The target was large ribosomal subunit protein uL29 from a Chitinophagales bacterium. Its site comprised the N-terminal loop and adjoining helices, where acidic side chains lay beside a small hydrophobic patch. The binder was a nanobody, numbered sequentially along its chain.

Target sequence: MAKQKLNMKELTTEEIVDKLKEDSSHYTKMKFNHVVTTLENPMTLRRLRRDIARMKTELKARSTAKNIALA

Starting nanobody and first lead: QVQLVESGGGLVQAGGSLRLSCAASGFTVSEGNMRWYRQAPGKEREWVAAILRRGGRTYYADSVKGRFTISRDNAKNTVYLQMNSLKPEDTAVYYCNVAFPSLGSFGYQYWGQGTQVTVSA

The two are predicted to dock like this:
């Protein structure tokens, strides 16, 4: 079985919602830990914030497409 | 080495039931999002169901909701798809898949080889 990189479009809407909740919680914890202990890589925090924004954008796009189809 | 082996496929009459199994090795099934996909001849592969690593929450495609149930047995390291009220349109090769999300990326996935399900009218 070959390892395959997963991109956001291959995640279901429900998977994106759950990942967004999980990554937002991790971002908050890492942000507090960074202030207290300076253990975190700053590039990881920036990347996580960007991925969170991308997921929100994707969810909005899927919601708009569903509303059009339902009309 | 991650491996997924599907079994339990076969020929069944419309209205019937079938349970698919996905035996996992190289990881524990609670570590990843376990999913079922299917592909009918001449069609694109489509997502069917998922059981997520966090809390074991389950999700289903609209076309199977109420008829199919995904579950996992951590002791046997196996995921199941219980398919009830089968229709000819459910005829497809069913694939087991695991996704490993990671922090700061969308992660990696692995595919099984598939098992054929044929539903006769």
């Amino acid at each position: 079985m070959a390892k395959q990189k997963l991109n956001m479009k291959e995640l279901t809407t429900e998977e994106i919602v759950d990942k967004l909740k999980e990554d937002s919680s991790h971002y908050t914890k890492m942000k507090f830990n960074h202030v207290v202990t300076t253990l975190e890589n700053p590039m990881t925090l920036r990347r996580l914030r960007r991925d969170i924004a991308r997921m929100k954008t994707e969810l909005k796009a899927r919601s708009t497409a569903k509303n059009i189809a339902l009309a | 080495q991650v491996q997924l082996v599907e079994s339990g496929g076969g020929l069944v009459q419309a209205g019937g039931s079938l349970r698919l199994s996905c035996a996992a090795s190289g990881f524990t099934v609670s570590e990843g999002n376990m999913r079922w996909y299917r592909q009918a001849p001449g069609k694109e592969r489509e997502w069917v169901a998922a059981i997520l690593r966090r809390g074991g929450r389950t999700y289903y495609a609209d076309s199977v909701k109420g008829r199919f149930t995904i579950s996992r047995d951590n002791a046997k390291n196996t995921v199941y798809l219980q398919m009830n009220s089968l229709k000819p349109e459910d005829t497809a090769v069913y694939y087991c898949n695991v996704a490993f999300p990671s922090l700061g990326s969308f992660g990696y996935q692995y595919w099984g080889q598939g098992t054929q399900v044929t539903v006769s009218a």

All structures and outcomes described here were computed predictions, and no affinity was measured.

## Mutant 1

The swap was L to D at position 103, in CDR3, where leucine lay against target H26, M30 and L48. The substitution was predicted to be neutral for affinity and was not kept. Aspartate hydrogen-bonded to target H26 but sat near the like-charged D23. The leucine's packing was therefore probably dispensable, or offset by the new bond.

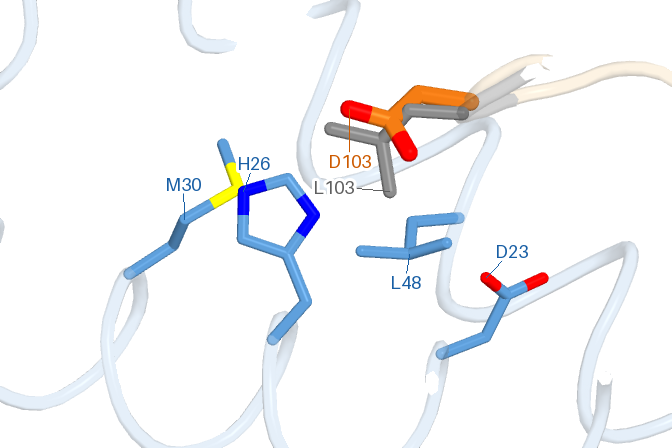
L to D at position 103 beside target D23, H26, M30 and L48, with the old side chain gray, the new one orange and target residues blue. In every panel, a dashed line is a polar contact in that particular model; the text counts only contacts that most of the models share.

## Mutant 2

This mutant combined L to I at position 52 (CDR2) with S to Y at 102, L to E at 103 and G to S at 107 (CDR3). The old residues met target E15 and D18; K19; H26, M30 and L48; and the L6 backbone, respectively. The variant's modelled grip was looser than before, and the current lead stood. Positions 52 and 107 kept their partners and the tyrosine rested on target K19, but the glutamate found no stable contact. Binder S105 lost its bond to target K19, and binder F106 left target M8 and K19, suggesting an unsettled CDR3.

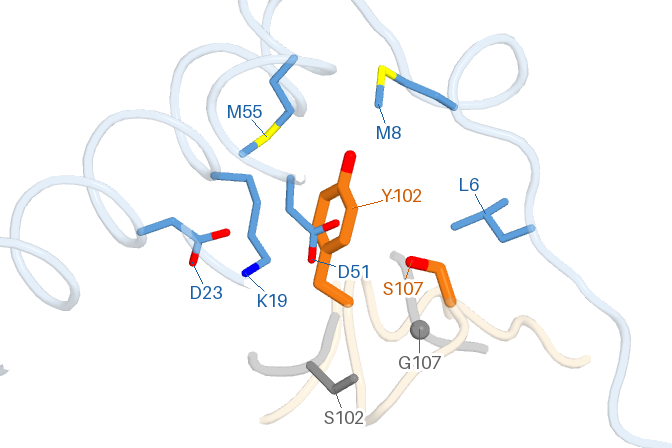
G to S at position 107 and S to Y at 102, with target L6, M8 and K19.

## Mutant 3

The swaps were L to H at position 52, S to T at 105, G to L at 107 and Y to R at 110. The original residues contacted target E15 and D18; K19; L6; and M1 through K3, respectively. Per the model, the combination probably lowered affinity greatly, and it was dropped. The nanobody could not be placed reliably, leaving no contacts to explain the loss.

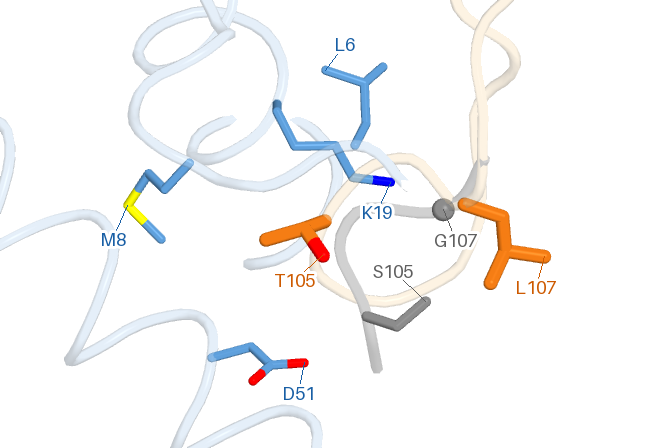
S to T at position 105 and G to L at 107, with target L6, M8, K19 and D51.

## Mutant 4

L to P at position 103 again replaced the leucine touching target H26, M30 and L48. The substitution was neutral with respect to computed affinity, so the current lead remained. Proline retained only the contact with target H26, further suggesting that a large hydrophobic side chain was unnecessary here.

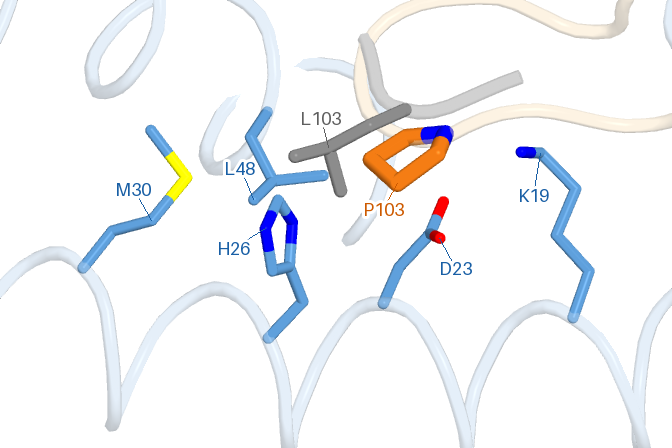
L to P at position 103, with target H26, M30 and L48.

## Mutant 5

R to Q at position 57 (CDR2) accompanied S to F at 105, G to R at 107 and Q to R at 109. The old arginine formed a salt bridge with target D18, and the others hydrogen-bonded to target K19, L6 and Q4, respectively. The variant's predicted grip was far looser, and it was discarded. No dependable pose emerged. Arginines may have suited the target's lysine-rich N-terminus poorly, but no swap was isolated.

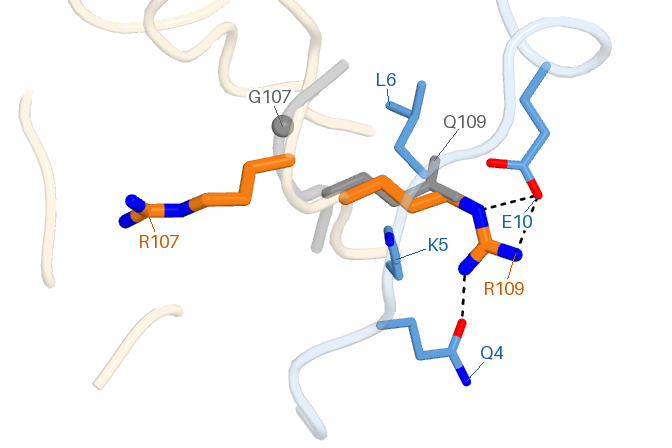
Q to R at position 109 and G to R at 107, with target Q4, K5, L6 and E10.

## Mutant 6

Y to Q at position 110 replaced a CDR3 ring lying across target M1, A2 and K3. According to the model, this probably did not alter affinity, and tyrosine was retained. Glutamine touched only target K3, and binder Q3 lost target M1. Contact with the target's first two residues thus appeared expendable in this design.

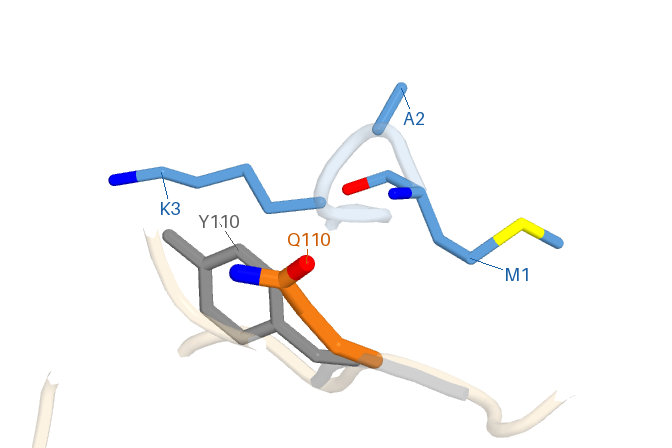
Y to Q at position 110, with target M1, A2 and K3.

## Mutant 7

CDR3 received P to L at position 101, L to P at 103, G to N at 104 and F to W at 106. The old proline grazed target K19, and the glycine grazed R47, L48 and D51. The leucine met target H26, M30 and L48, and the phenylalanine met M8, L11, K19 and M55. Together, the substitutions enhanced predicted affinity, and this mutant became the current lead.

Binder L101 now reached target L11, and the tryptophan spread across target L6, N7, M8, K19, D51 and M55, while positions 103 and 104 made only glancing contact. Fuller coverage of the hydrophobic patch was a plausible cause, although no single swap could be credited.

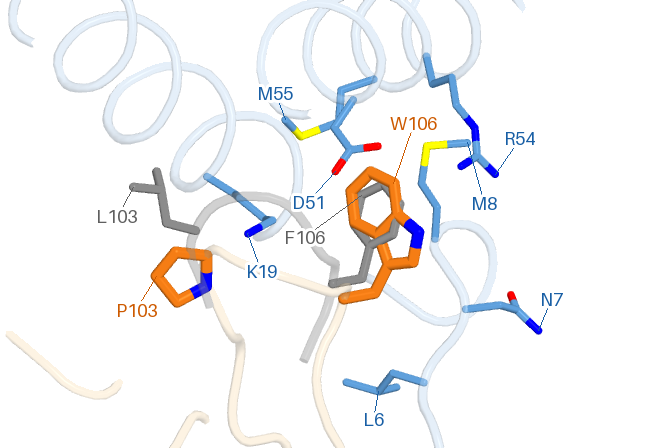
F to W at position 106 and L to P at 103, with target L6, N7, M8, K19, D51 and M55.

## Mutant 8

R to F at position 54 replaced a CDR2 arginine that, in the current lead, paired with target E22. The variant's computed grip was no tighter or looser than before, and it was not adopted. Phenylalanine made no lasting contact, implying that this salt bridge contributed little, as is common for solvent-exposed ion pairs.

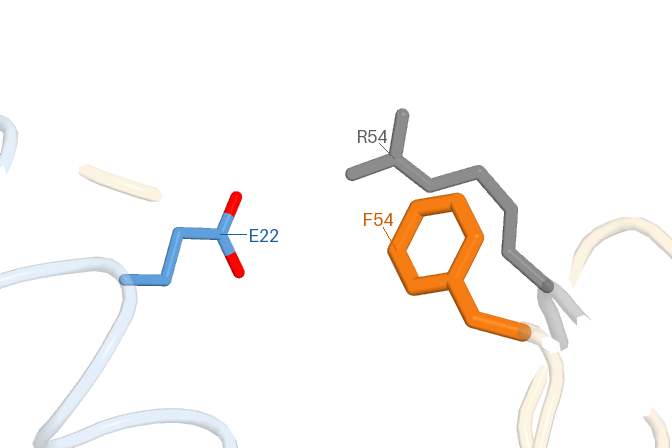
R to F at binder position 54, with target E22.

## Mutant 9

The swap was G to M at position 107, where glycine shared a backbone hydrogen bond with target L6. Per the model, it probably boosted affinity, and it was carried forward. Methionine preserved the bond and added packing against target L6, N7, M8, L11 and K19, while binder W106 gave up target N7, M8 and K19. The flexible, nonpolar side chain likely filled the patch better. Serine, leucine and arginine had appeared here only alongside other swaps, so their own effects remained unknown.

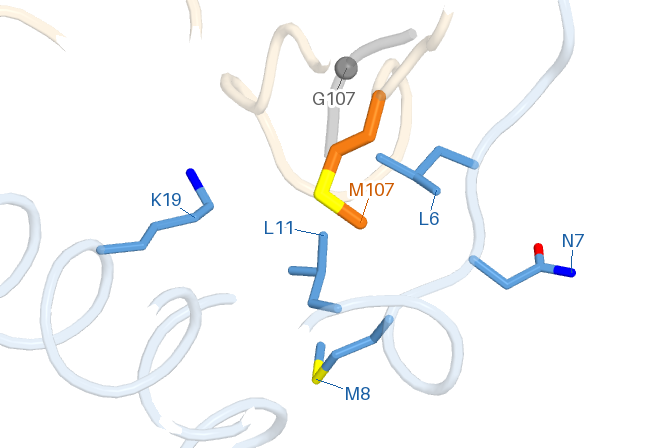
G to M at position 107, with target L6, N7, M8, L11 and K19.

## Mutant 10

N to D at position 33 altered a CDR1 residue that hydrogen-bonded to target E15. The substitution reduced predicted affinity and was rejected. Aspartate placed a negative charge beside that glutamate, so a hydrogen bond was probably exchanged for repulsion despite the nearly identical shape.

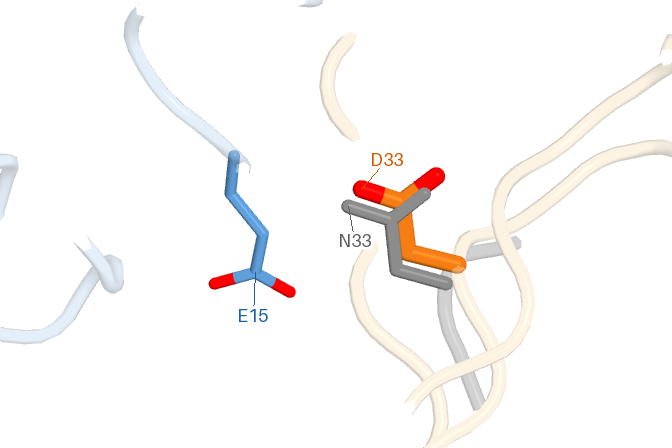
N to D at position 33, with target E15.

## Mutant 11

R to Y at position 35 replaced the CDR1 arginine that formed a salt bridge with target E15. The variant's modelled grip was much looser, and the current lead stood. Its placement was uncertain, but a rigid, neutral ring presumably could not supply the arginine's charge pairing.

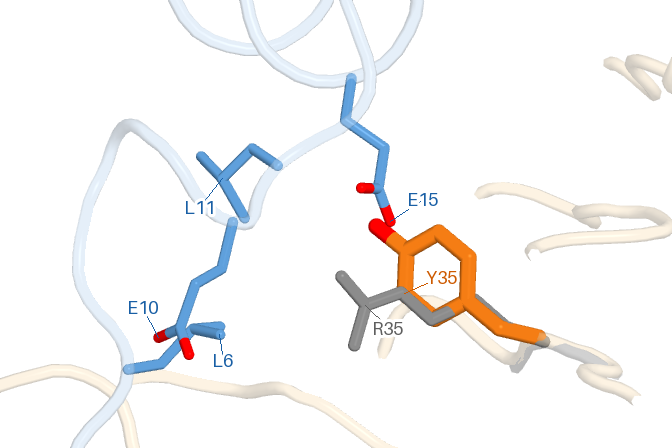
R to Y at position 35, laid onto the earlier design's pose, with target L6, E10, L11 and E15.

## Mutant 12

This mutant carried L to Y at position 101, N to L at 104, Y to R at 108 and Y to F at 110. The old residues touched target L11 and K19; D51, marginally; K3; and M1 through K3, respectively. The model indicated that affinity probably fell sharply, and none was kept. Without a trustworthy pose, the loss could not be traced to a contact.

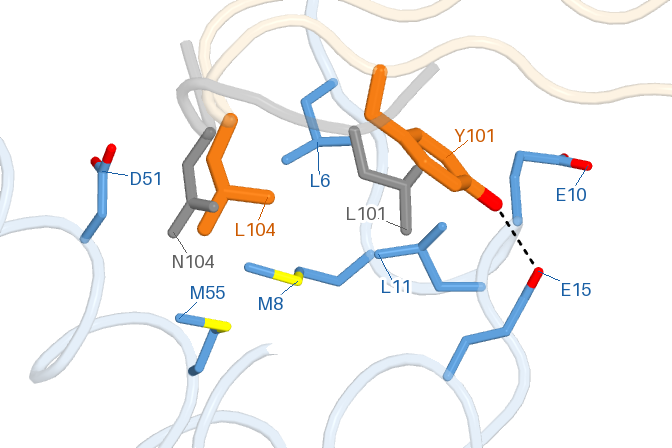
L to Y at position 101 and N to L at 104, with target L6, M8, L11, E15 and D51.

## Mutant 13

L to K at position 101 replaced a leucine that nestled against target L11 and K19 and bonded to the latter through its backbone. The substitution greatly reduced predicted affinity and was discarded. No reliable pose was obtained, but a positive charge was probably unwelcome between the target's leucine and lysine.

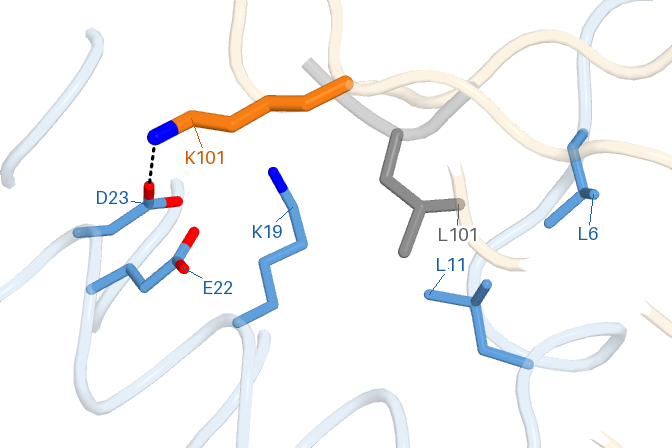
L to K at position 101, with target L6, L11, K19, E22 and D23.

## Mutant 14

R to K at position 35 changed the salt-bridge partner of target E15. The variant's predicted grip was looser than before, so arginine stayed. Lysine still paired with that glutamate, but binder Q109 lost a hydrogen bond to target Q4. Since lysine cost less than tyrosine had, charge probably mattered, with arginine's reach and shape adding something more.

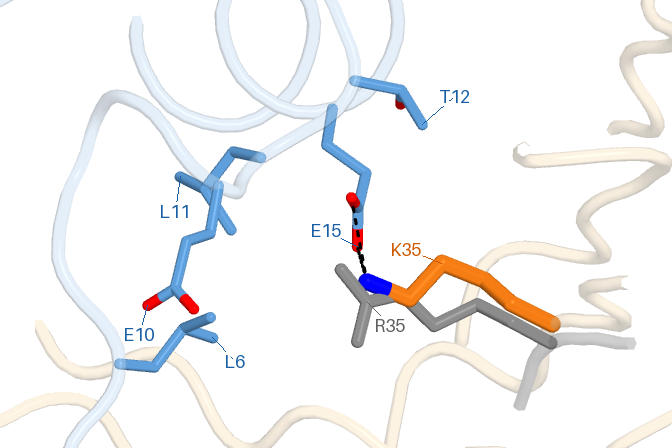
R to K at position 35, with target E10, L11, T12 and E15.

## Mutant 15

The swaps were Y to T at position 59 (CDR2), L to M at 101, S to L at 105 and Y to I at 108. The tyrosines rested on target E14 and K3, respectively, and the leucine on target L11 and K19, while the serine had no consistent partner. Per the model, the set probably lowered affinity severely, and it was dropped. The pose was too uncertain to reveal a cause.

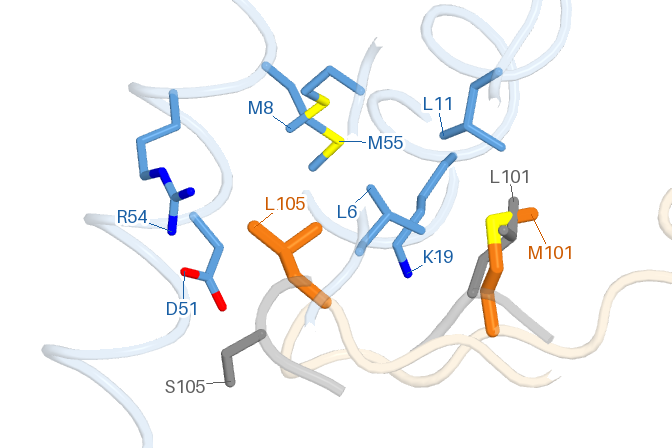
L to M at position 101 and S to L at 105, with target L6, M8, L11, K19 and M55.

## Mutant 16

L to F at position 101 exchanged the leucine lying against target L11 and K19. The substitution was predicted to leave affinity about the same, and leucine was retained. Phenylalanine touched both residues, though without the backbone hydrogen bond. Unlike lysine, it apparently supplied the nonpolar surface that suited this spot.

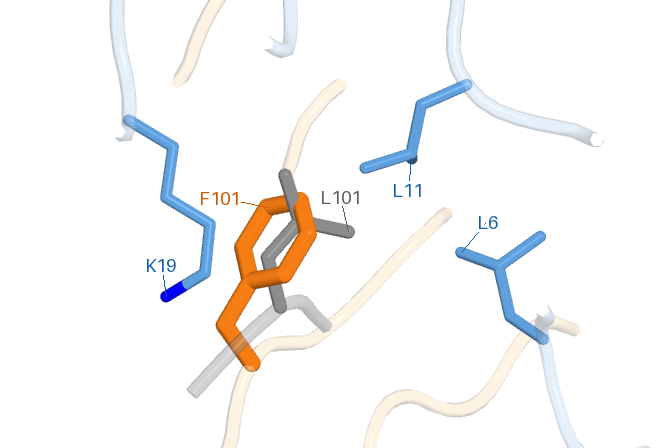
L to F at position 101, with target L6, L11 and K19.

## Mutant 17

G to E at position 55 changed a CDR2 residue with no persistent target contact. The variant's computed grip was tighter than before, and it became the current lead. Glutamate also stayed clear of the target, although binder N104 gained contact with target T44. The contacts did not readily explain the gain, which may have been indirect.

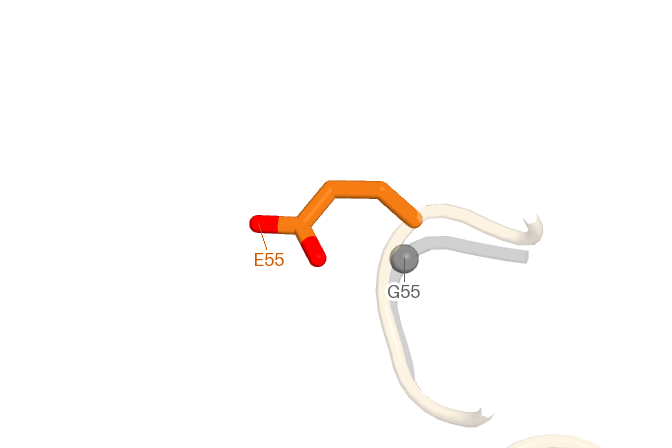
G to E at position 55, with no target residue near enough to be drawn.

## Mutant 18

Y to A at position 110 removed the ring covering target M1, A2 and K3. According to the model, this probably lowered affinity greatly, and the current lead stood. Alanine made no stable contact, and binder L101, P103 and N104 each lost an interaction, despite new hydrogen bonds elsewhere. Given that an earlier lead tolerated glutamine, this position may have needed a side chain long enough to reach target K3.

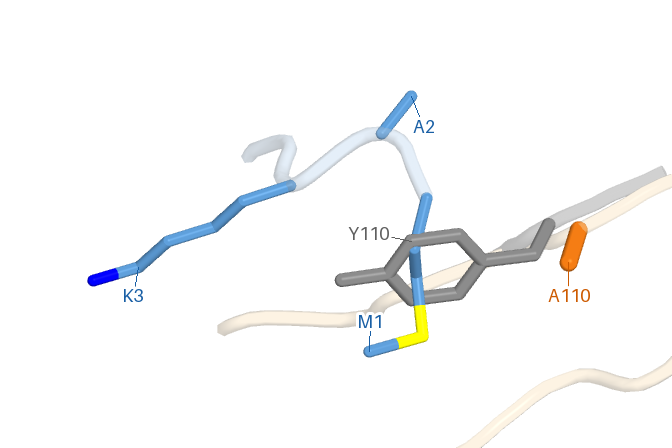
Y to A at position 110, with target M1, A2 and K3.

## Final design

Mutant 17 was the best design, predicted to bind far better than the start, with moderate confidence in its interface. It carried G to E at position 55, P to L at 101, L to P at 103, G to N at 104, F to W at 106 and G to M at 107.

Final sequence: QVQLVESGGGLVQAGGSLRLSCAASGFTVSEGNMRWYRQAPGKEREWVAAILRREGRTYYADSVKGRFTISRDNAKNTVYLQMNSLKPEDTAVYYCNVAFLSPNSWMYQYWGQGTQVTVSA

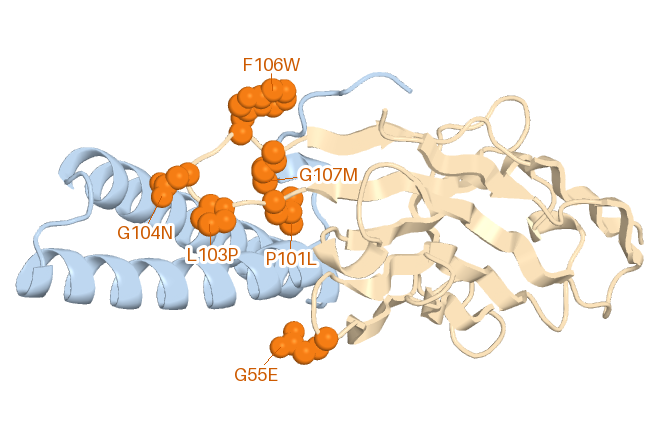
The final complex, with the target pale blue, the binder pale orange and side chains that differ from the start as orange spheres.

The predictions favored a CDR3 that paired its backbone with target Q4 and L6, through positions 109 and 107, and covered the patch around target L11. Methionine at binder position 107 and leucine or phenylalanine at 101 suited that patch, while 110 appeared to need a sizeable side chain. Target E15 was best met by neutral asparagine at binder position 33 and arginine at 35. Glutamate at 55 was favored for unclear reasons, and binder positions 54 and 103 tolerated change. The predictions argued against a negative charge at 33, replacement of arginine at 35, lysine at 101 and truncation to alanine at 110.